# Editing an antibody Fv against fatty-acyl-CoA synthase

The target is fatty-acyl-CoA synthase from the Terrabacteria group, possibly a single domain of it: MIITGGENVYSPEVERVLAEHPDVADVAVIGVPDDRWGESVKAVVQPVDGHSLDPDDLVAYARRRLAGYKVPRSIDVVAEMPRNATGKILKKVLRHPYWPDRAI

The starting binder has a heavy chain (HC) and a light chain (LC), each numbered sequentially: VH: QVQLVQSGAEVKKPGSSVKVSCKASGGTFSDYAYHWVRQAPGQGLEWMGIIFPYVDYTYYNQRFKGRVTITADESTSTAYMELSSLRSEDTAVYYCARPGEKIGSRTAIDVWGQGTLVTVSS VL: DIVMTQTPLSLSVTPGQPASISCRSSQSLLISLGRNLLHWYLQKPGQSPQLLIYEASNRASGVPDRFSGSGSGTDFTLKISRVEAEDVGVYYCMQGLQMPYTFGQGTKLEIK

Folding the sequences together gives this model.
């Protein structure tokens, strides 16, 4: 659950929409700190091999399919998602650089 | 107060392997990511990889992928780096490092081990 | 991989004079809250590296205030307002934004 501007964002809903994009191989949606919103929605995406992925096109894609506050405010394109041995994406590793305090 | 104490210097032959230990004292071992960084004589710092013990995740610099294995043992508060198929250019000081407890940045590595010299010669 | 480029690679300074070291990244290191994931280290002769500046401009504990960092995005500067003999060593910038983490090539500071 991401809370942005007092609104609740369910990350699996956003992930499901973005995963349908033909150039997206995988996606994880996380909250990152934001001065204005408390948290903002960030999508971390891995493109389909051999495809390029323009973050602005992906935002436009999401804007056509999601309520405005659910649309990612930023997108990171990565070559490889961090996963555990069972294949689960490790969102804690993705959040690692954005959250200055590890406590809680 | 936090210390990282590494195993002693090693002399190795080409084609062999080395495993360097890094024992952490102070703080909770699994709360931190542990980095490995090496430095060949007269050269700069080269980042080798990282382990996140609390999620059992390891990332290797592609330059070393296939030859480096990084592990952690929570019961002994020790991280390990093993480098296989050693070559003369692997002669370097190997450091382990982690973020400090009171630093407001998780990617700033503040606590460094004393370094372990690995010499690869015939 | 994010490439970190330092200039100069060597610097010879008269004691008491200022010094300035530049670091440039191939990608922006700026994240939310105006934070830049760029860190500076000093390695004194025969020692392990030590953290000087984290997130572009914050001095690590125990670092004298003659050291300051500035910059944002792709261009960063470490300044020493008055160089002292104990400042001799090699200075490295490092990006902490994405793995593999990367260092600049180092800037060796010597006393004239």

All structures and effects on binding here are computed predictions, presumably reasonable guesses but not measurements.

## The LC CDR1 loop

Does predicted binding go up, go down or stay flat with proline in place of LC Ser32?

Up. The serine hydrogen-bonds to the backbone of target Pro33, while proline gives up that bond and rests against target Tyr98. Proline rings pair well with aromatic rings and also stiffen loops, so either effect may contribute. The edit is carried forward.

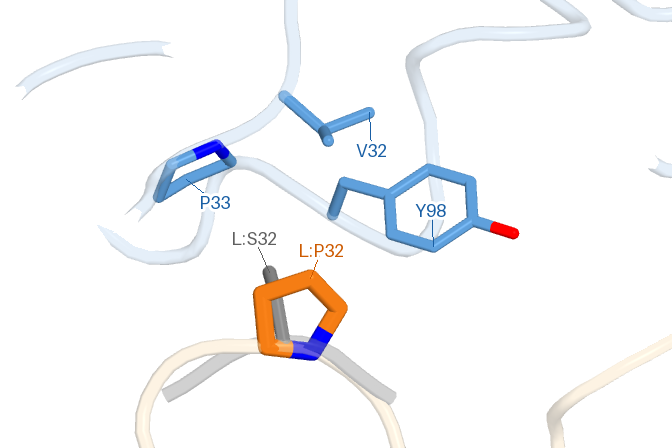
Proline (orange) in place of LC Ser32 (gray), with target Val32, Pro33 and Tyr98 in blue. Throughout, dashed lines are the polar contacts of just the one model drawn; only those that persist from model to model count as bonds in the text.

Is histidine in place of LC Leu33 worth pursuing?

No, it is predicted to bind far worse than the best design so far. Leucine lies along target Pro33, Asp34 and Asp35. Histidine loses Asp34 and adds a hydrogen bond from its backbone to Asp35, while LC Pro32 leaves target Tyr98 for target Pro33 and Asp34. The polar ring may seat the loop less favorably, and leucine stays.

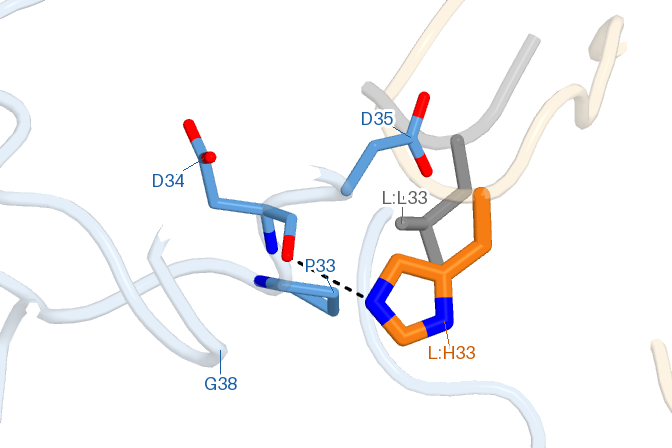
Histidine in place of LC Leu33, beside target Pro33, Asp34 and Asp35.

## HC CDR3 and the surrounding loops

What do threonine in place of HC Arg106 and arginine in place of LC Leu33 together do to affinity?

They lower it in the prediction, and neither is kept. HC Arg106 lies against target His96 and Arg102 and hydrogen-bonds to the target backbone at Trp99, Arg102 and Ile104. The shorter threonine bonds with target His96 and touches Pro100 instead. LC Arg33 loses leucine's contact with target Asp34 and forms no salt bridge, despite the nearby acids. This round cannot separate the two effects.

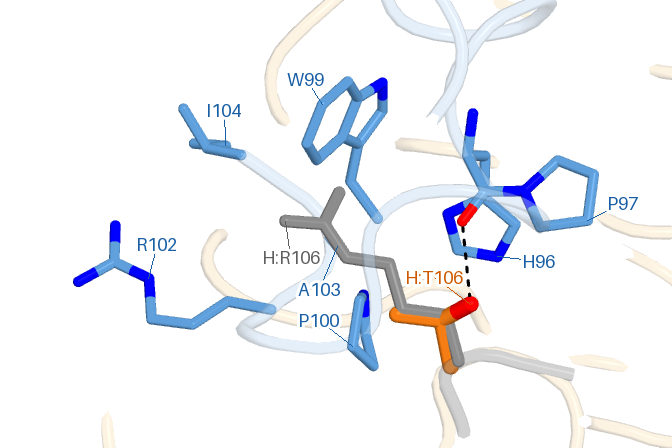
Threonine in place of HC Arg106, with target His96, Trp99, Pro100, Arg102 and Ile104.

Does serine in place of HC Asp31 tighten or loosen the modelled complex?

Neither; it is about the same. The aspartate only grazes target Ala103 and Ile104, and the serine uses its backbone to hydrogen-bond to target Arg102. The acidic side chain seems to contribute little here, and the edit is set aside.

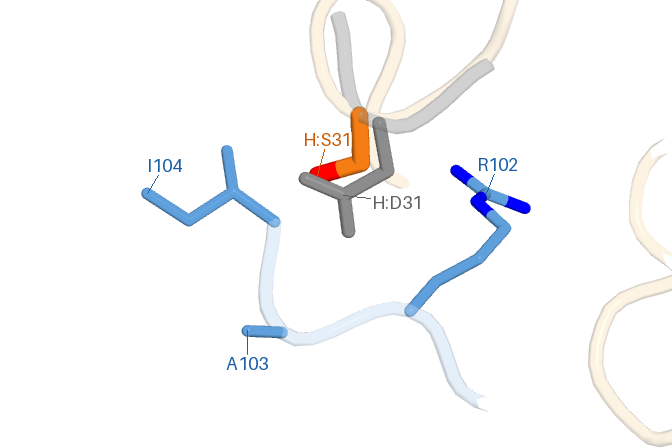
Serine in place of HC Asp31, near target Arg102, Ala103 and Ile104.

Which is predicted to bind more tightly, the best design so far or a variant with serine in place of HC Arg106?

Neither; they look equivalent, so arginine stays. Serine gives up the bonds to the target backbone at Trp99, Arg102 and Ile104, but keeps contact with target His96 and adds hydrogen bonds there. These short-range bonds may make up for arginine's long reach.

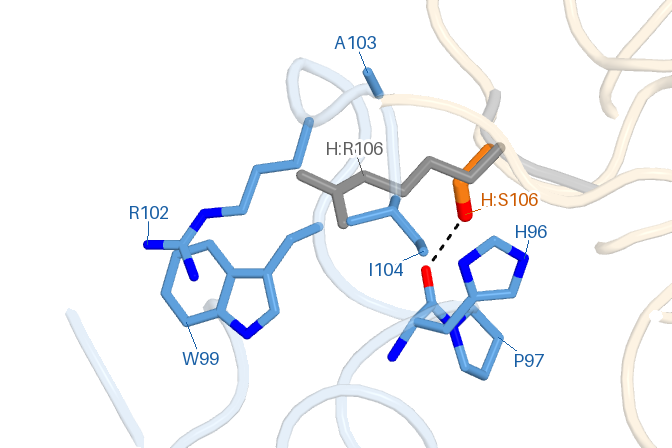
Serine in place of HC Arg106, with target His96, Trp99, Arg102 and Ile104.

With valine in place of HC Tyr57 and tyrosine in place of HC Arg106, is predicted binding up, down or flat?

Far down, and both edits are dropped. The variant cannot be placed reliably on the target, so its contacts are unknown. HC Tyr57 normally covers a hydrophobic patch of target Pro82, Leu90 and Val93. Valine may be too short for that job, or a rigid ring may fit poorly where arginine meets target His96, or both.

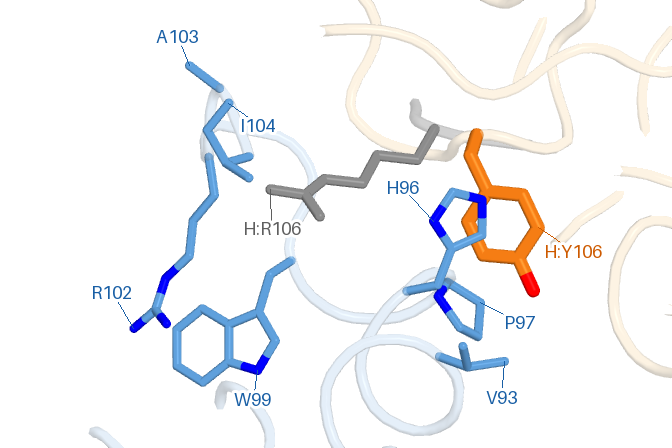
Tyrosine in place of HC Arg106, laid onto the earlier design's pose near target His96, Trp99 and Arg102.

Is glycine in place of HC Arg106 worth pursuing?

Not for binding, which is predicted to be about unchanged. Arginine's side-chain contacts vanish, but the glycine backbone bonds with target His96 and Trp99. HC Asp31 gains a salt bridge to target Arg102, and the backbone of HC Ala33 bonds to target Asp101. Meanwhile, HC Thr107 loses target Pro97 and LC Pro32 loses target Tyr98. The gains and losses appear to cancel, and the edit is not kept.

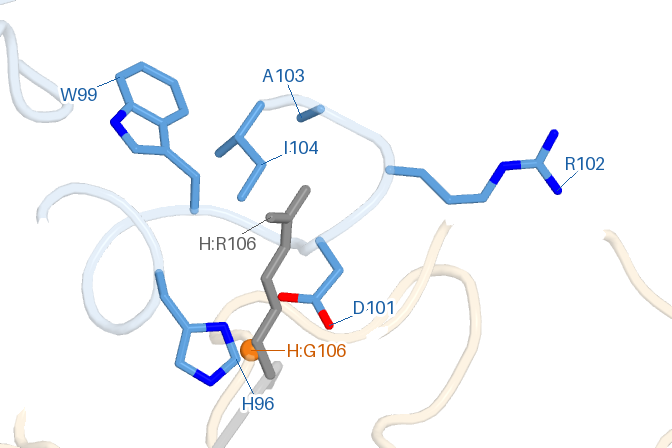
Glycine in place of HC Arg106, with target His96, Trp99, Asp101 and Arg102.

What happens to affinity when glycine in place of HC Arg106 is paired with glycine in place of LC Tyr101?

Nothing meaningful; predicted affinity holds steady. HC Gly106 makes a backbone hydrogen bond to target His96, LC Gly101 loses the tyrosine's faint touch on that histidine, and HC Glu101 gains a salt bridge to target Arg102. Neither large side chain seems essential, but removing them brings no advantage, so both stay.

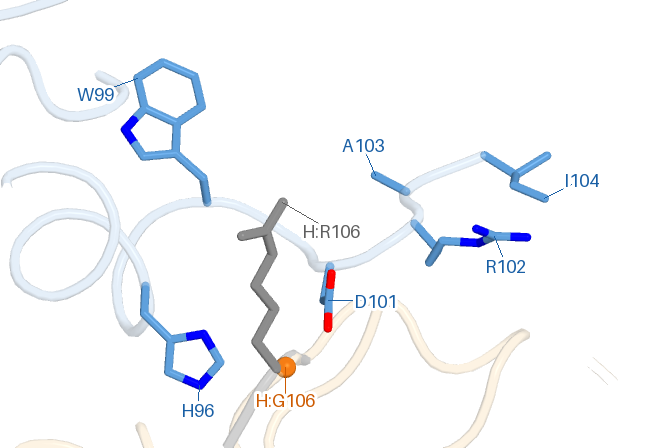
Glycine in place of HC Arg106 in the paired variant, near target His96, Trp99 and Arg102.

## The CDR1 loops and HC CDR2

In the model, does aspartate in place of LC Pro32 tighten or loosen the complex?

It loosens it. Proline sits against target Tyr98, whereas aspartate only brushes that residue and target Pro33. A carboxylate is costly to pull out of water, and these largely nonpolar neighbors probably offer little in return. Proline is retained.

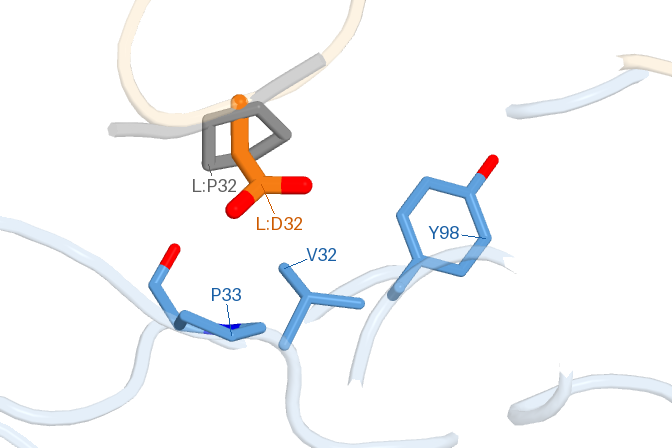
Aspartate in place of LC Pro32, beside target Val32, Pro33 and Tyr98.

Which is expected to bind more tightly, the best design so far or a variant with arginine in place of HC Tyr32 and glutamate in place of HC Tyr54?

The variant, and both edits are carried forward. HC Tyr54 simply leans on target Lys92, while glutamate pairs with the lysine's positive charge in a salt bridge. HC position 32 has no lasting target contact with either side chain. The salt bridge is the more visible explanation, but neither edit is tested alone, so the gain belongs to the pair.

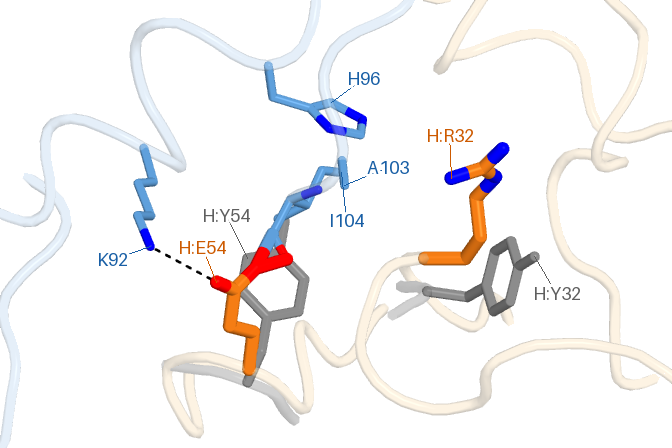
Glutamate in place of HC Tyr54 and arginine in place of HC Tyr32, with target Lys92, His96, Ala103 and Ile104.

## LC CDR1 around target Pro97 and Tyr98

Does leucine in place of LC Arg35 send predicted binding up or down, or leave it flat?

Up, and the edit is kept. Arginine hydrogen-bonds to the backbone of target Tyr98 and touches Pro100, while leucine makes no persistent contact at all. However, LC Pro32 gains contact with target Val32 and Asp34, plus a backbone-to-backbone bond with Asp35. LC Leu33 lets go of target Asp34 and Asp35, and HC Arg106 of target Asp101. The benefit is probably indirect, with the loop settling differently once the arginine is gone.

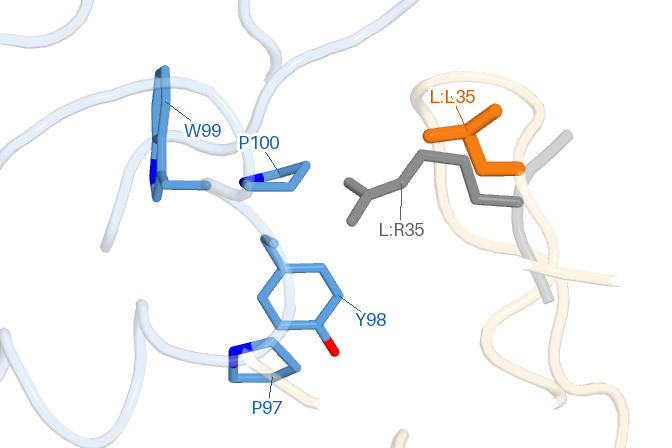
Leucine in place of LC Arg35, near target Pro97, Tyr98, Trp99 and Pro100.

Is methionine in place of LC Ile31 worth pursuing?

No, predicted binding is far worse, and isoleucine stays. Isoleucine nestles against target Tyr98, but the methionine variant gives no dependable bound arrangement to compare. Since both residues are hydrophobic, the site may need isoleucine's compact, branched shape.

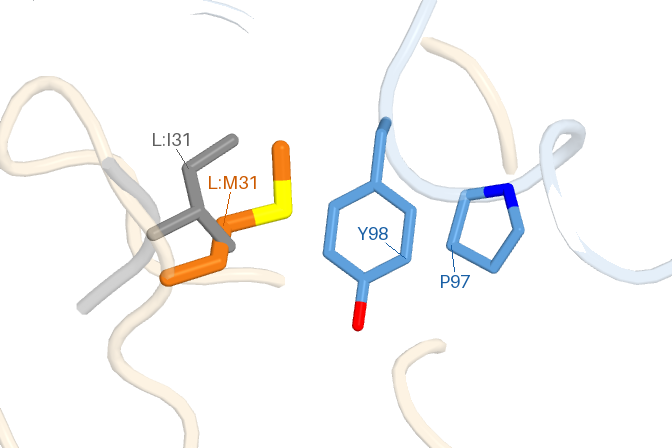
Methionine in place of LC Ile31, with target Pro97 and Tyr98.

What does alanine in place of LC Leu37 do to predicted affinity?

It lowers it sharply. Leucine reaches the ring of target Pro97, and alanine's lone methyl group does not. Contacts also shift along the loop: LC Pro32 and LC Leu33 pick up some packing but lose their backbone bonds to target Asp35 and Pro33, respectively. The leucine, which is retained, probably both grips the target and positions the loop.

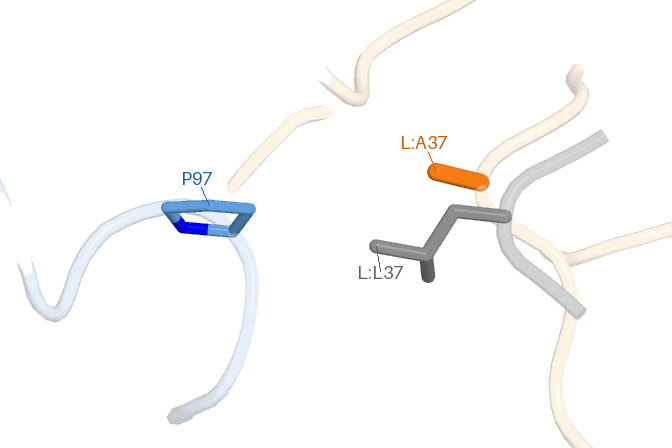
Alanine in place of LC Leu37, facing target Pro97.

Does methionine in place of LC Pro32 tighten or loosen the computed complex?

It loosens it, so the edit is dropped. Methionine keeps the contact with target Asp34 and the backbone bond with Asp35, but loses target Val32 and Tyr98. A long, flexible nonpolar chain apparently cannot stand in for proline's compact ring.

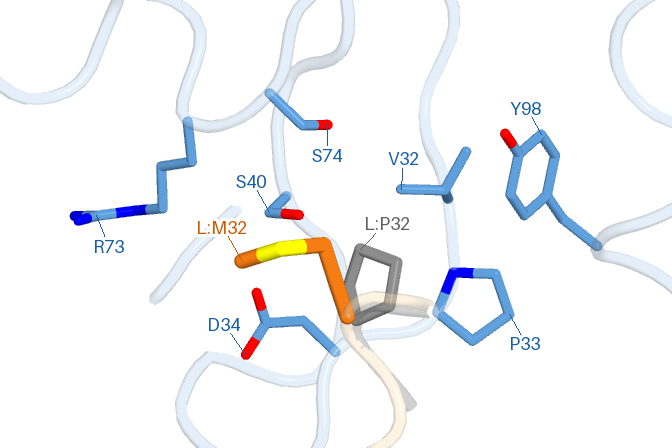
Methionine in place of LC Pro32, among target Val32, Pro33, Asp34 and Tyr98.

Which binds more tightly in the prediction, the best design so far or a variant with the original serine in place of LC Pro32?

The best design so far, which keeps its proline. Serine restores the hydrogen bond to the backbone of target Pro33 and holds on to Asp34 and Asp35, and HC Arg32 gains a salt bridge to target Asp101. Yet the contacts with target Val32 and Tyr98 are lost again, suggesting that nonpolar fit matters more here than extra polar bonds.

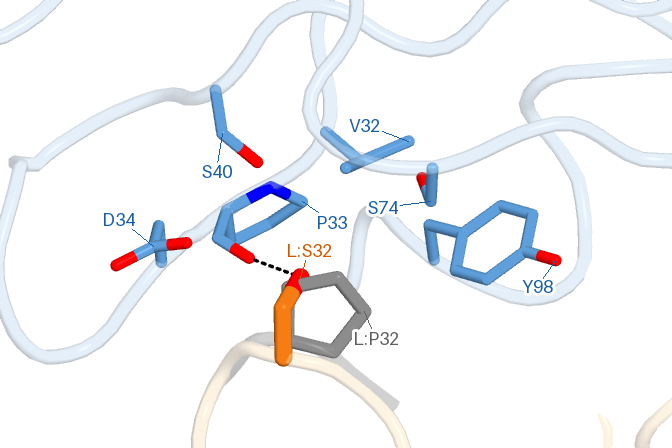
Serine in place of LC Pro32, among target Val32, Pro33, Asp34 and Tyr98.

## HC CDR3 and the tip of LC CDR1

In the present background, is predicted binding up, down or flat with serine in place of HC Arg106?

Flat. By this round, arginine only skims target His96, Trp99 and Pro100. Serine hydrogen-bonds with target His96 and touches Asp101, which also gains a salt bridge from HC Arg32. The added contacts bring no clear benefit, for reasons the structure does not reveal, and arginine stays.

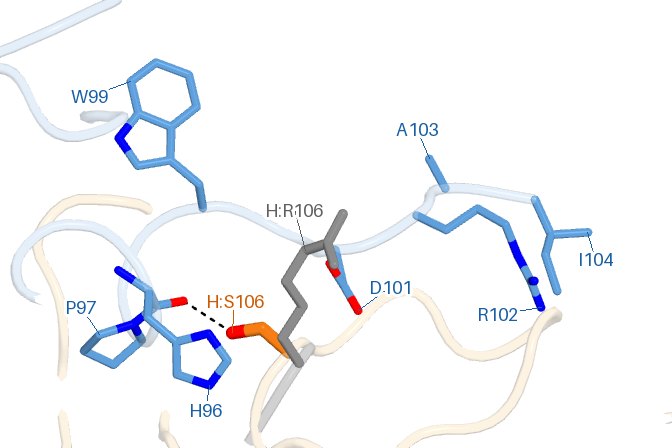
Serine in place of HC Arg106, with target His96, Trp99 and Asp101.

Is phenylalanine in place of HC Ser105 worth pursuing?

Not for binding; the prediction hardly moves, and the edit is left out. Serine has only a glancing contact with target Pro100, and phenylalanine forms a backbone-to-backbone bond with target Asp101. The ring itself finds no target surface to cover, which may be why its bulk adds nothing.

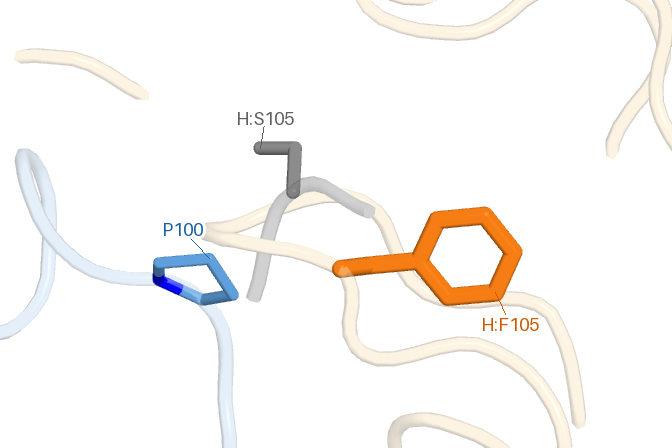
Phenylalanine in place of HC Ser105, near target Pro100.

What do valine in place of LC Leu33 and valine in place of LC Gly34 do to affinity?

They lower predicted affinity greatly, and neither is kept. LC Val33 touches target Pro33, Asp34 and Asp35 but lacks leucine's backbone bond to Pro33. LC Val34, like the glycine, scarcely reaches target Asp35. Elsewhere, LC Pro32 loses target Val32 and LC Leu97 loses target Tyr98. Valine branches close to the backbone and may restrict the shape this loop needs, though either edit could be responsible.

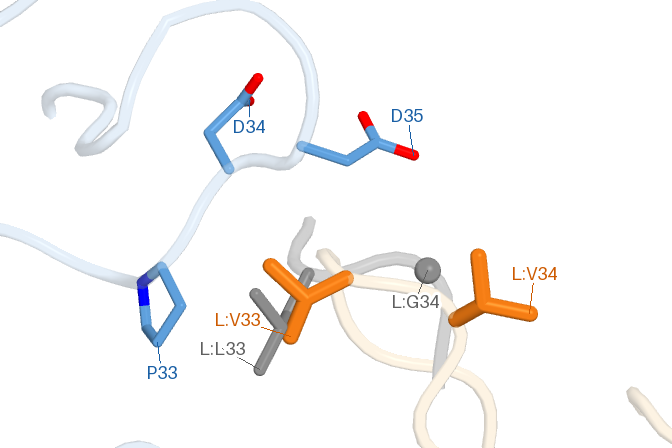
Valines in place of LC Leu33 and LC Gly34, beside target Pro33, Asp34 and Asp35.

## The whole interface

The best design overall has proline in place of LC Ser32, leucine in place of LC Arg35, arginine in place of HC Tyr32 and glutamate in place of HC Tyr54. It is predicted to bind far better than the starting design, with moderate confidence in the modelled interface.

Its sequence is: VH: QVQLVQSGAEVKKPGSSVKVSCKASGGTFSDRAYHWVRQAPGQGLEWMGIIFPEVDYTYYNQRFKGRVTITADESTSTAYMELSSLRSEDTAVYYCARPGEKIGSRTAIDVWGQGTLVTVSS VL: DIVMTQTPLSLSVTPGQPASISCRSSQSLLIPLGLNLLHWYLQKPGQSPQLLIYEASNRASGVPDRFSGSGSGTDFTLKISRVEAEDVGVYYCMQGLQMPYTFGQGTKLEIK

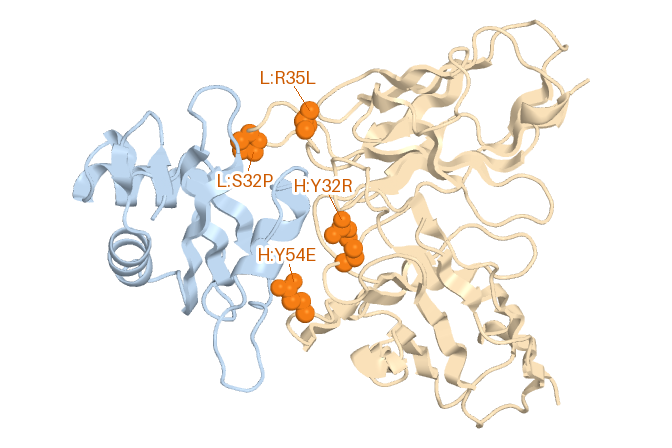
The final complex, with the target in pale blue, the binder in pale orange and the side chains that differ from the start as orange spheres.

The predictions favor a closely fitted, largely nonpolar LC CDR1. That means branched LC Ile31 against target Tyr98, the ring of LC Pro32 against target Val32 and Tyr98, LC Leu33 on target Pro33, and LC Leu37 reaching target Pro97. At LC position 35 they prefer leucine to arginine, even without a direct contact.

On the heavy chain, the favored design covers target Pro82, Leu90, Val93 and His96 with the aromatic and aliphatic side chains of HC Phe52, Val55 and Tyr57, though none of these is tested alone. It also meets target Lys92 with acidic HC Glu54, favored together with HC Arg32. HC positions 31, 105 and 106 tolerate the single edits tried but gain nothing from them.

The predictions argue against trading the LC loop's fit for polar contacts, putting flexible methionine at LC position 31 or 32, or shortening LC Leu37. They also disfavor the paired valines at LC positions 33 and 34, and valine at HC position 57 combined with tyrosine at HC position 106. Against this target, the shape of the nonpolar side chains appears to count for more than added hydrogen bonds.